Biochemist: What surface of the target, a DUF4865 family protein from Luteimonas fraxinea, does this minibinder cover?

Target: MLVTHYAIPLADAQLAEIRERIRVIGPDFDVLPGLAAKLFLLASDTPCYALYYLWRTPDALHDFLDGPRFAALCERFGRPELTHYLTRAPVLPFVPGQRLDIAPSTGTPIAGDVLLDDLRLGGRTTLRSAAHGRFEVVYVAGSHNLPATLS

Starting binder: MAYSDEEALEIFETILEHLEDFIERLKENDLSDEELEFLEDQKEDFEVYLERRLRRRRKRRKR

The predicted pose of the binder on its target:
């Protein structure tokens, strides 16, 4: 699947505001057409708002890029530099409250790792759950958040 | 400040160029057939998408 990432540097004073933004807008991405999952991440050390999108199709990313959700982000923060990856992961197996270590891949992958092949640089990045990881998982959007259909 | 349709297509043209370069470098490093097949399948999906969008754009210009 295609992955899109960007990160937005924050001032310390913005962390609470961005956390509230994630709470308000995050659920809207549970139903975004062609989006398999979206990670909403915050780091508080060097403050940063980071996003990872898992796209089912190229059309889904195209429609997002020229759509109102990305327009709203760009109006607020300017156009971020986008990074694109490929992954074999069918889901992003993380939950709110976990912390992630995100780094160039080293050694053998472990269970639960998400491996991202950097299309521009040719390297690999690992997303890994780690108790002292820099990034907090604030929300994970996707159809797993939607009510099951009653029979 | 969203991307226009043309800017989105340019992003995908860049993605496809990088994927082609990535595949070429991996072939030089004796990559497994399974990894190469996965990447070639992704490349084909992107090419089909791009061809379809560019065909639609040409039709709109002719109107």
């Amino acid at each position: 699947m295609l992955v899109t990432h960007y990160a937005i540097p924050l001032a310390d004073a913005q962390l609470a505001e961005i956390r509230e933004r994630i709470r308000v807008i995050g659920p809207d991405f549970d139903v975004l057409p062609g989006l398999a999952a979206k990670l909403f991440l915050l780091a508080s050390d060097t403050p940063c708002y980071a996003l990872y999108y898992l796209w089912r199709t190229p059309d889904a990313l195209h429609d997002f890029l020229d759509g109102p959700r990305f327009a709203a982000l760009c109006e607020r923060f300017g156009r971020p530099e986008l990074t694109h990856y490929l992954t074999r992961a069918p889901v992003l197996p993380f939950v709110p409250g976990q912390r992630l270590d995100i780094a160039p891949s080293t050694g053998t992958p472990i269970a639960g790792d998400v491996l991202l092949d950097d299309l521009r640089l040719g390297g690999r990045t690992t997303l890994r759950s780690a108790a002292h990881g820099r990034f907090e998982v604030v929300y994970v959007a996707g159809s797993h958040n939607l009510p099951a259909t009653l029979s | 400040m969203a991307y226009s349709d043309e800017e989105a297509l340019e992003i995908f043209e860049t993605i496809l160029e990088h994927l082609e370069d990535f595949i070429e470098r991996l072939k030089e490093n004796d990559l497994s057939d399974e990894e190469l097949e996965f990447l070639e399948d992704q490349k084909e999906d992107f090419e089909v998408y791009l061809e379809r969008r560019l065909r639609r754009r040409r039709k709109r210009r002719k109107r």

Structural biologist: Its two helices lie across a helical stretch of the target and the neighbouring strands and loops, where hydrophobic side chains mix with charged ones. All structures and binding effects here are computed, not measured.

Biochemist: Each trial mutates the baseline, the best binder so far. What comes of Glu34→His with Gln42→Asp, in the second helix?

Structural biologist: The pair ranks far worse. Originally Glu34 grazes target Arg88 and Gln42 rests on target Leu86; the mutant cannot be placed reliably. A carboxylate beside leucine may be costly, but neither mutation is tested alone.

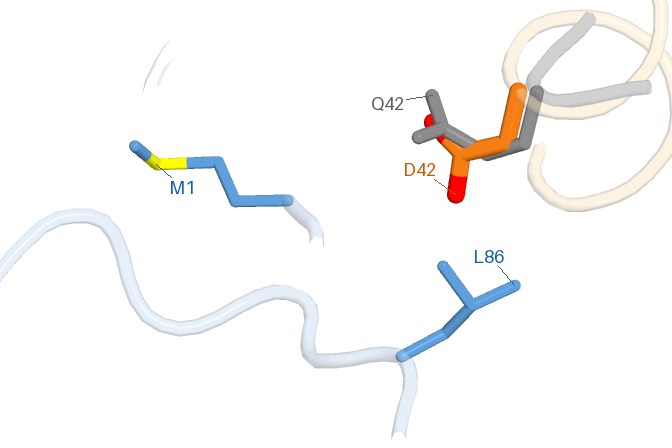
Gln42→Asp beside target Met1 and Leu86, with the old side chain gray, the new one orange and target residues blue. The close-ups each come from a single predicted structure, whose polar contacts are dashed; the text follows the consensus of the predictions, so the two can differ.

Biochemist: And Phe22→Gln, in the first helix?

Structural biologist: It is predicted to be beneficial and enters the baseline. The ring lies against target Asp117 and Gly122, whereas the amide hydrogen-bonds to the backbone of target Leu119. A polar group probably suits this loop's available backbone better.

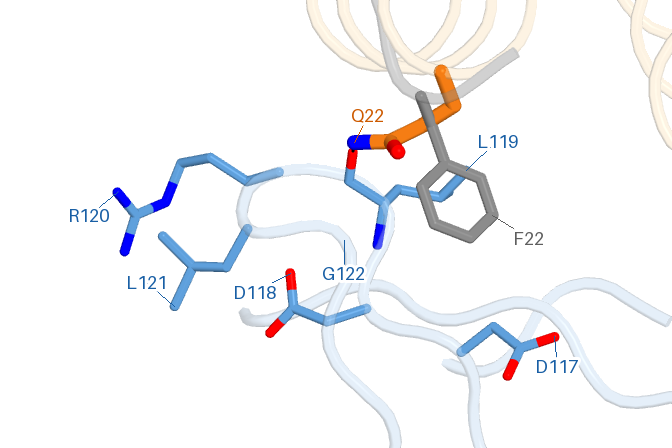
Phe22→Gln beside the target stretch from Asp117 to Gly122.

Biochemist: What about Phe38→Leu, in the second helix?

Structural biologist: That scores far below the baseline. Phe38 covers target Leu86 and Arg88, and with leucine no dependable binding mode emerges. In this version of the binder, at least, the broad ring seems needed.

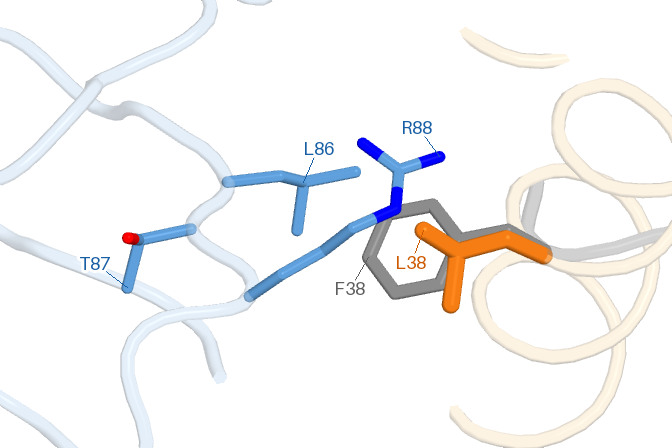
Phe38→Leu, superimposed on the earlier pose, with target Leu86, Thr87 and Arg88.

Biochemist: How about Tyr3→Phe, in the N-terminal loop, with Gln42→Trp?

Structural biologist: Together they are expected to reduce affinity. Phe3 keeps tyrosine's packing but loses the backbone hydrogen bond to target Leu65. Trp42 reaches beyond target Leu86 to Met1, Leu2, Thr57 and Pro58, while the binder's first helix loses some packing. Either mutation could be responsible.

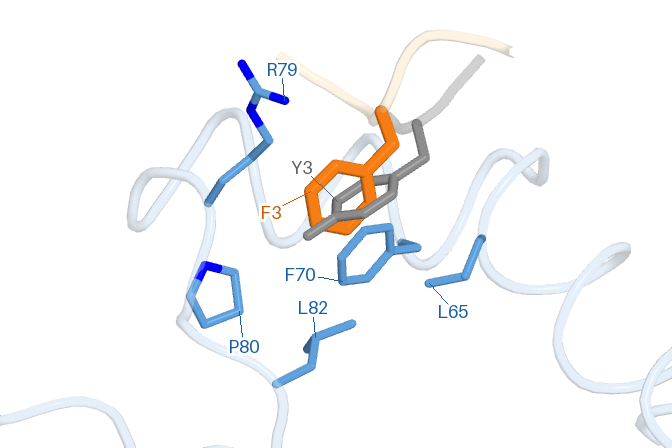
Tyr3→Phe among target Leu65, Phe70, Arg79 and Leu82.

Biochemist: What of Met1→Phe at the binder's tip, with Arg53→Gln in the second helix?

Structural biologist: The calculation strongly disfavors them. Position 1 keeps its backbone hydrogen bond to target Arg79. Gln53 still touches target His62 but gives up salt bridges to Asp59 and Asp63, a plausible though unisolated cause.

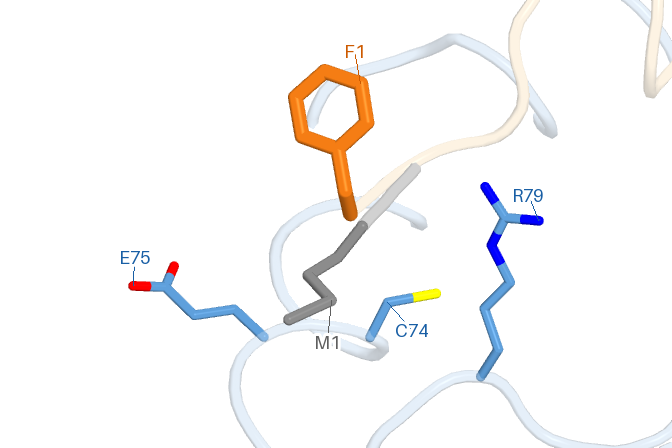
Binder Met1→Phe near target Cys74, Glu75 and Arg79.

Biochemist: And Glu35→Asp, Gln42→Trp and Asp45→Ile, along the second helix?

Structural biologist: This combination ranks better, and all three carry forward. Asp35 forms a salt bridge with target Arg88, which glutamate only brushes. Trp42 extends over target Met1 and Leu2 as well as Leu86, and Ile45 settles on target Pro58, which aspartate hardly reaches. Covering this hydrophobic patch probably helps, though the credit cannot be divided.

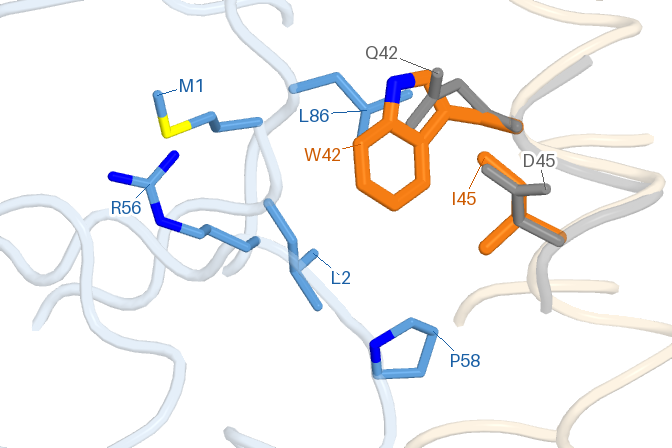
Gln42→Trp and Asp45→Ile with target Met1, Leu2, Pro58 and Leu86.

Biochemist: What happens with Asp5→Asn and Ile11→Leu in the first helix, plus Phe38→Leu?

Structural biologist: They are predicted to be neutral, so the baseline stands. Asn5 retains the hydrogen bond to target His62, and Leu11 the packing against target His84. Leu38 keeps target Arg88 but loses Leu86. Perhaps Trp42 now makes the smaller residue tolerable, or the accompanying mutations compensate.

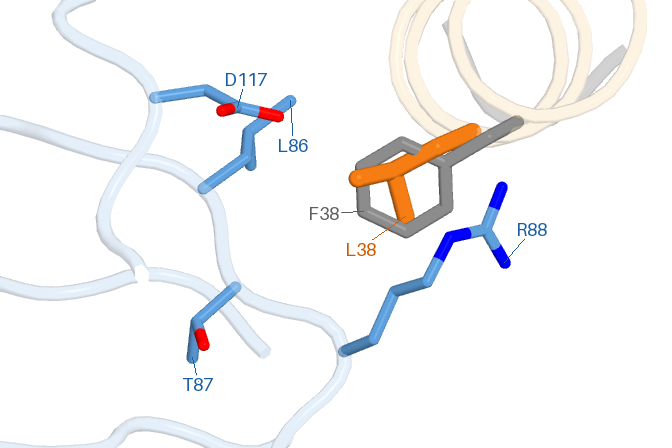
Phe38→Leu near target Leu86, Thr87, Arg88 and Asp117.

Biochemist: And Asp5→Ile alone?

Structural biologist: It ranks worse. Isoleucine removes a like charge near target Asp66 but cannot hydrogen-bond to His62, and binder Phe12 and Phe46 lose some packing. Those losses apparently outweigh the relief in this baseline.

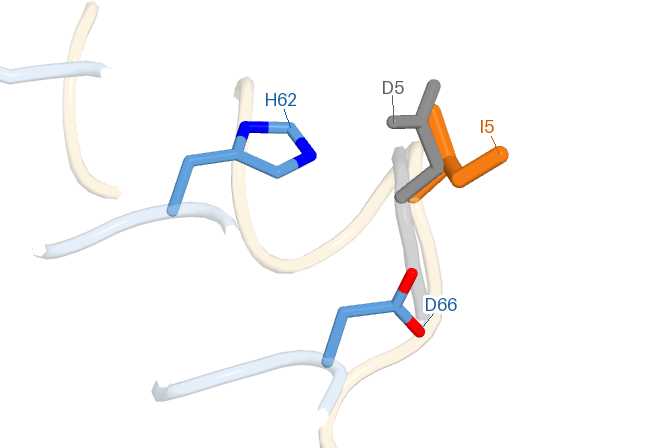
Asp5→Ile beside target His62 and Asp66.

Biochemist: Suppose Asp5→Ile comes with Gln22→Asn and Arg25→Ile, further along that helix?

Structural biologist: That set is predicted to be strongly deleterious. The bond to target His62 goes again, and Ile25 loses arginine's faint contact with target Leu121 and Gly122. Position 22 only skims that loop here, with either amide. These modest changes do not fully explain so large a drop.

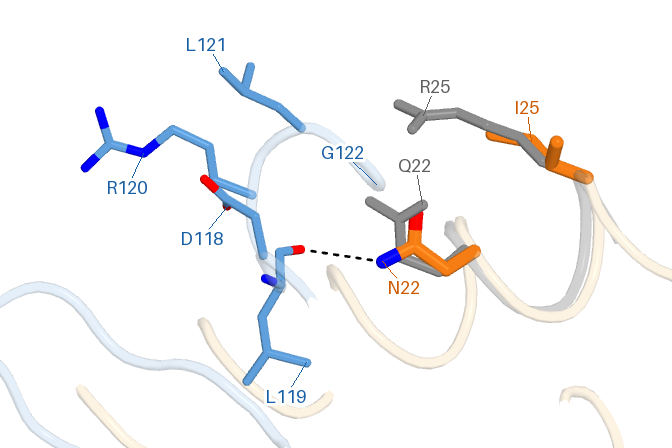
Gln22→Asn and Arg25→Ile by the target stretch from Asp118 to Gly122.

Biochemist: How do Ala8→Ile and His18→Asp, both in the first helix, fare?

Structural biologist: They are expected to enhance affinity, and both join the baseline. Ala8 touches only target His62, while Ile8 also reaches Leu65 and Asp66. His18 leans on target Arg120; Asp18 adds a salt bridge to it and contacts Leu119. Fuller packing and charge pairing may both contribute.

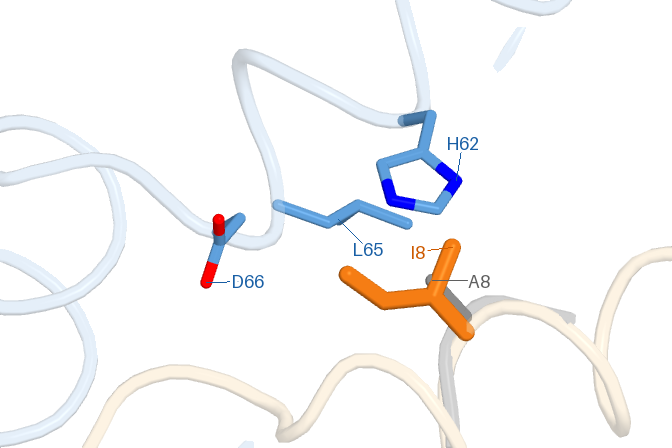
Ala8→Ile with target His62, Leu65 and Asp66.

Biochemist: What about Tyr3→Asp, with Asp35→Pro and Tyr49→Trp in the second helix?

Structural biologist: The result ranks far worse. Asp3 pairs with target Arg79 but abandons Leu65 and Phe70, and the binder's N-terminal backbone hydrogen bonds disappear. Pro35 forfeits salt bridges to target Arg88 and Arg124 and may strain the helix. Trp49 packs like tyrosine but hydrogen-bonds to target Asp59 instead of His62. Any of these could matter.

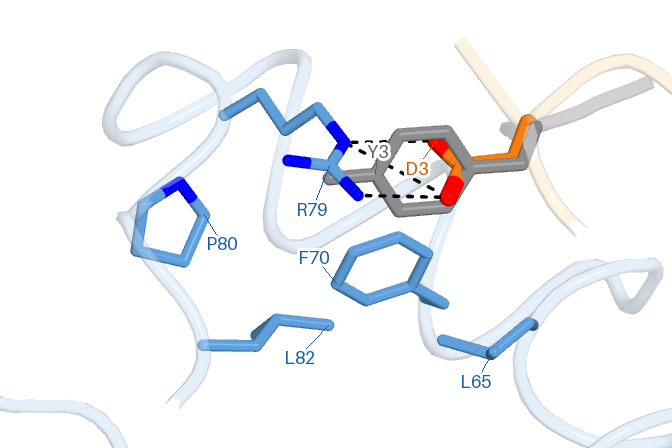
Tyr3→Asp among target Leu65, Phe70, Arg79 and Leu82.

Biochemist: And Gln22→Glu, Phe38→Val and neighbouring Leu39→Met?

Structural biologist: They score below the baseline. Glu22 loses the hydrogen bond to target Leu119, and Val38 keeps target Arg88 but not Leu86 or Thr87. Met39 gains packing against target Asp117, seemingly too little to compensate.

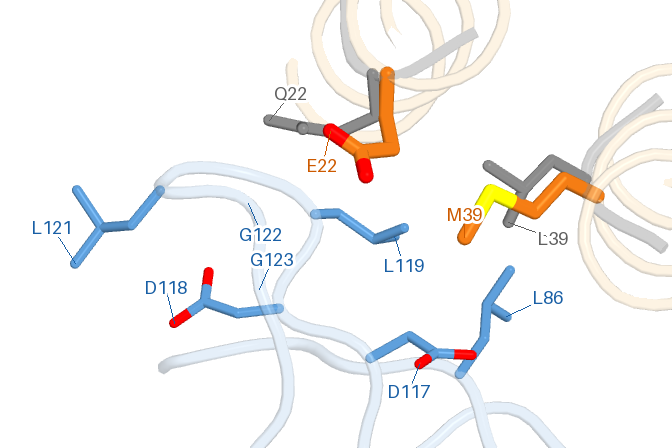
Gln22→Glu and Leu39→Met near target Leu86, Asp117, Leu119 and Gly122.

Biochemist: What does Asp5→Ile do on the present baseline?

Structural biologist: This time it is predicted to be neutral and is not kept. The hydrogen bond to target His62 still vanishes, but binder Tyr3 gains contact with target Leu82. Ile8, now against His62, may make that bond dispensable.

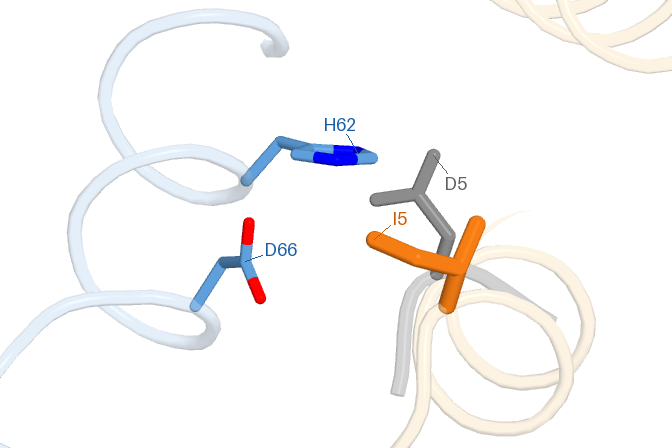
Asp5→Ile with target His62 and Asp66.

Biochemist: And Asp21→Arg, in the first helix?

Structural biologist: It ranks about level, leaving the baseline unchanged. Neither side chain makes a lasting contact with the target, which probably explains why reversing the charge matters little.

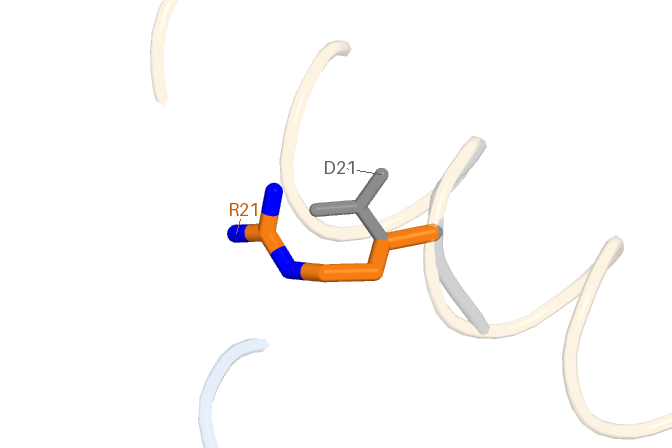
Asp21→Arg, with no target residue close enough to draw.

Biochemist: What about Asp18→Glu?

Structural biologist: The calculation has no clear preference, so Asp18 stays. Glutamate still lies against target Leu119 and Arg120 without the salt bridge, suggesting that this particular bridge is not essential.

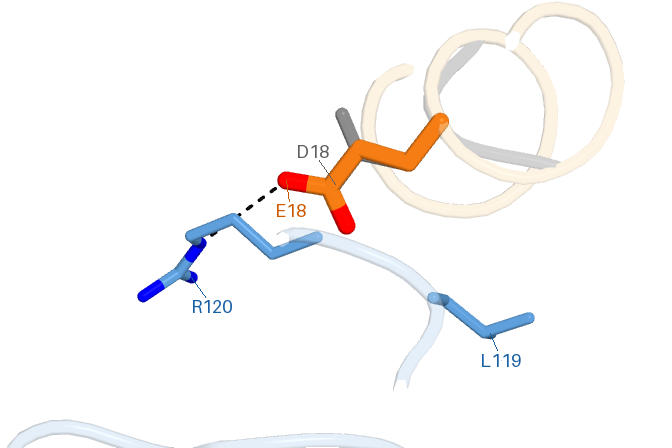
Asp18→Glu beside target Leu119 and Arg120.

Biochemist: And Ser4→Thr, in the N-terminal loop, with Leu39→His?

Structural biologist: Predicted affinity is essentially unchanged, and neither is adopted. Position 4 has no stable target contact either way. His39 presses on target Leu86 and Asp117, which leucine merely grazes, but binder Leu19 and Gln22 lose hold of target Leu119, possibly cancelling the gain.

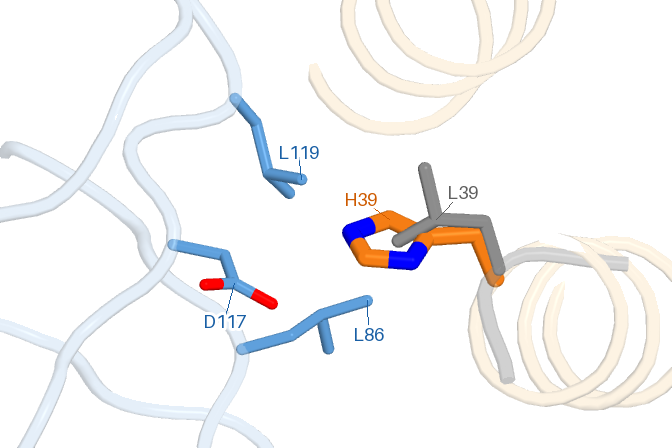
Leu39→His near target Leu86, Asp117 and Leu119.

Biochemist: Which design comes out best overall?

Structural biologist: The one carrying Ala8→Ile, His18→Asp, Phe22→Gln, Glu35→Asp, Gln42→Trp and Asp45→Ile. It ranks far better than the start, with a confidently predicted interface.

Its sequence: MAYSDEEILEIFETILEDLEDQIERLKENDLSDEDLEFLEDWKEIFEVYLERRLRRRRKRRKR

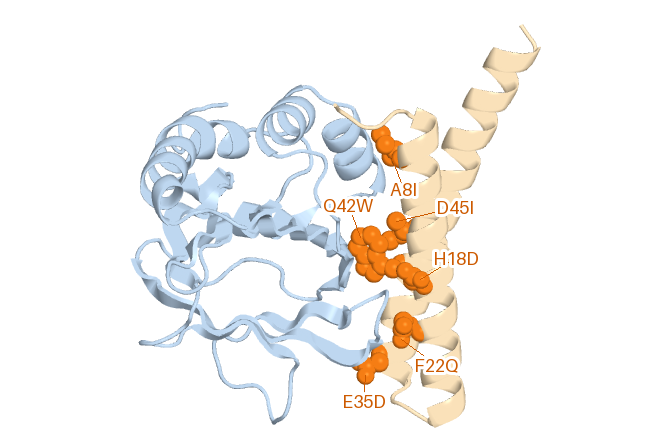
The final complex, with the target pale blue, the binder pale orange and side chains that differ from the start as orange spheres.

Biochemist: So what does this target want from a binder?

Structural biologist: The predictions favor a large hydrophobic centre: binder Phe38, Trp42, Ile45 and Phe46 over target Leu2, Pro58 and Leu86, and binder Tyr3, Ile8, Phe12 and Tyr49 around target His62 and Leu65. At the rim they favor complementary polar groups: Gln22 for the backbone of target Leu119, acids at 18 and 35 facing target Arg120 and Arg88, and Arg53 facing target Asp59 and Asp63. Many of these preferences rest on combined mutations or contacts alone.

The calculation disfavors designs with aspartate at binder position 3 or 42, proline at 35, or glutamine at 53. Shrinking Phe38 or making Asp5 hydrophobic is risky depending on the surroundings, while positions 4 and 21 appear tolerant.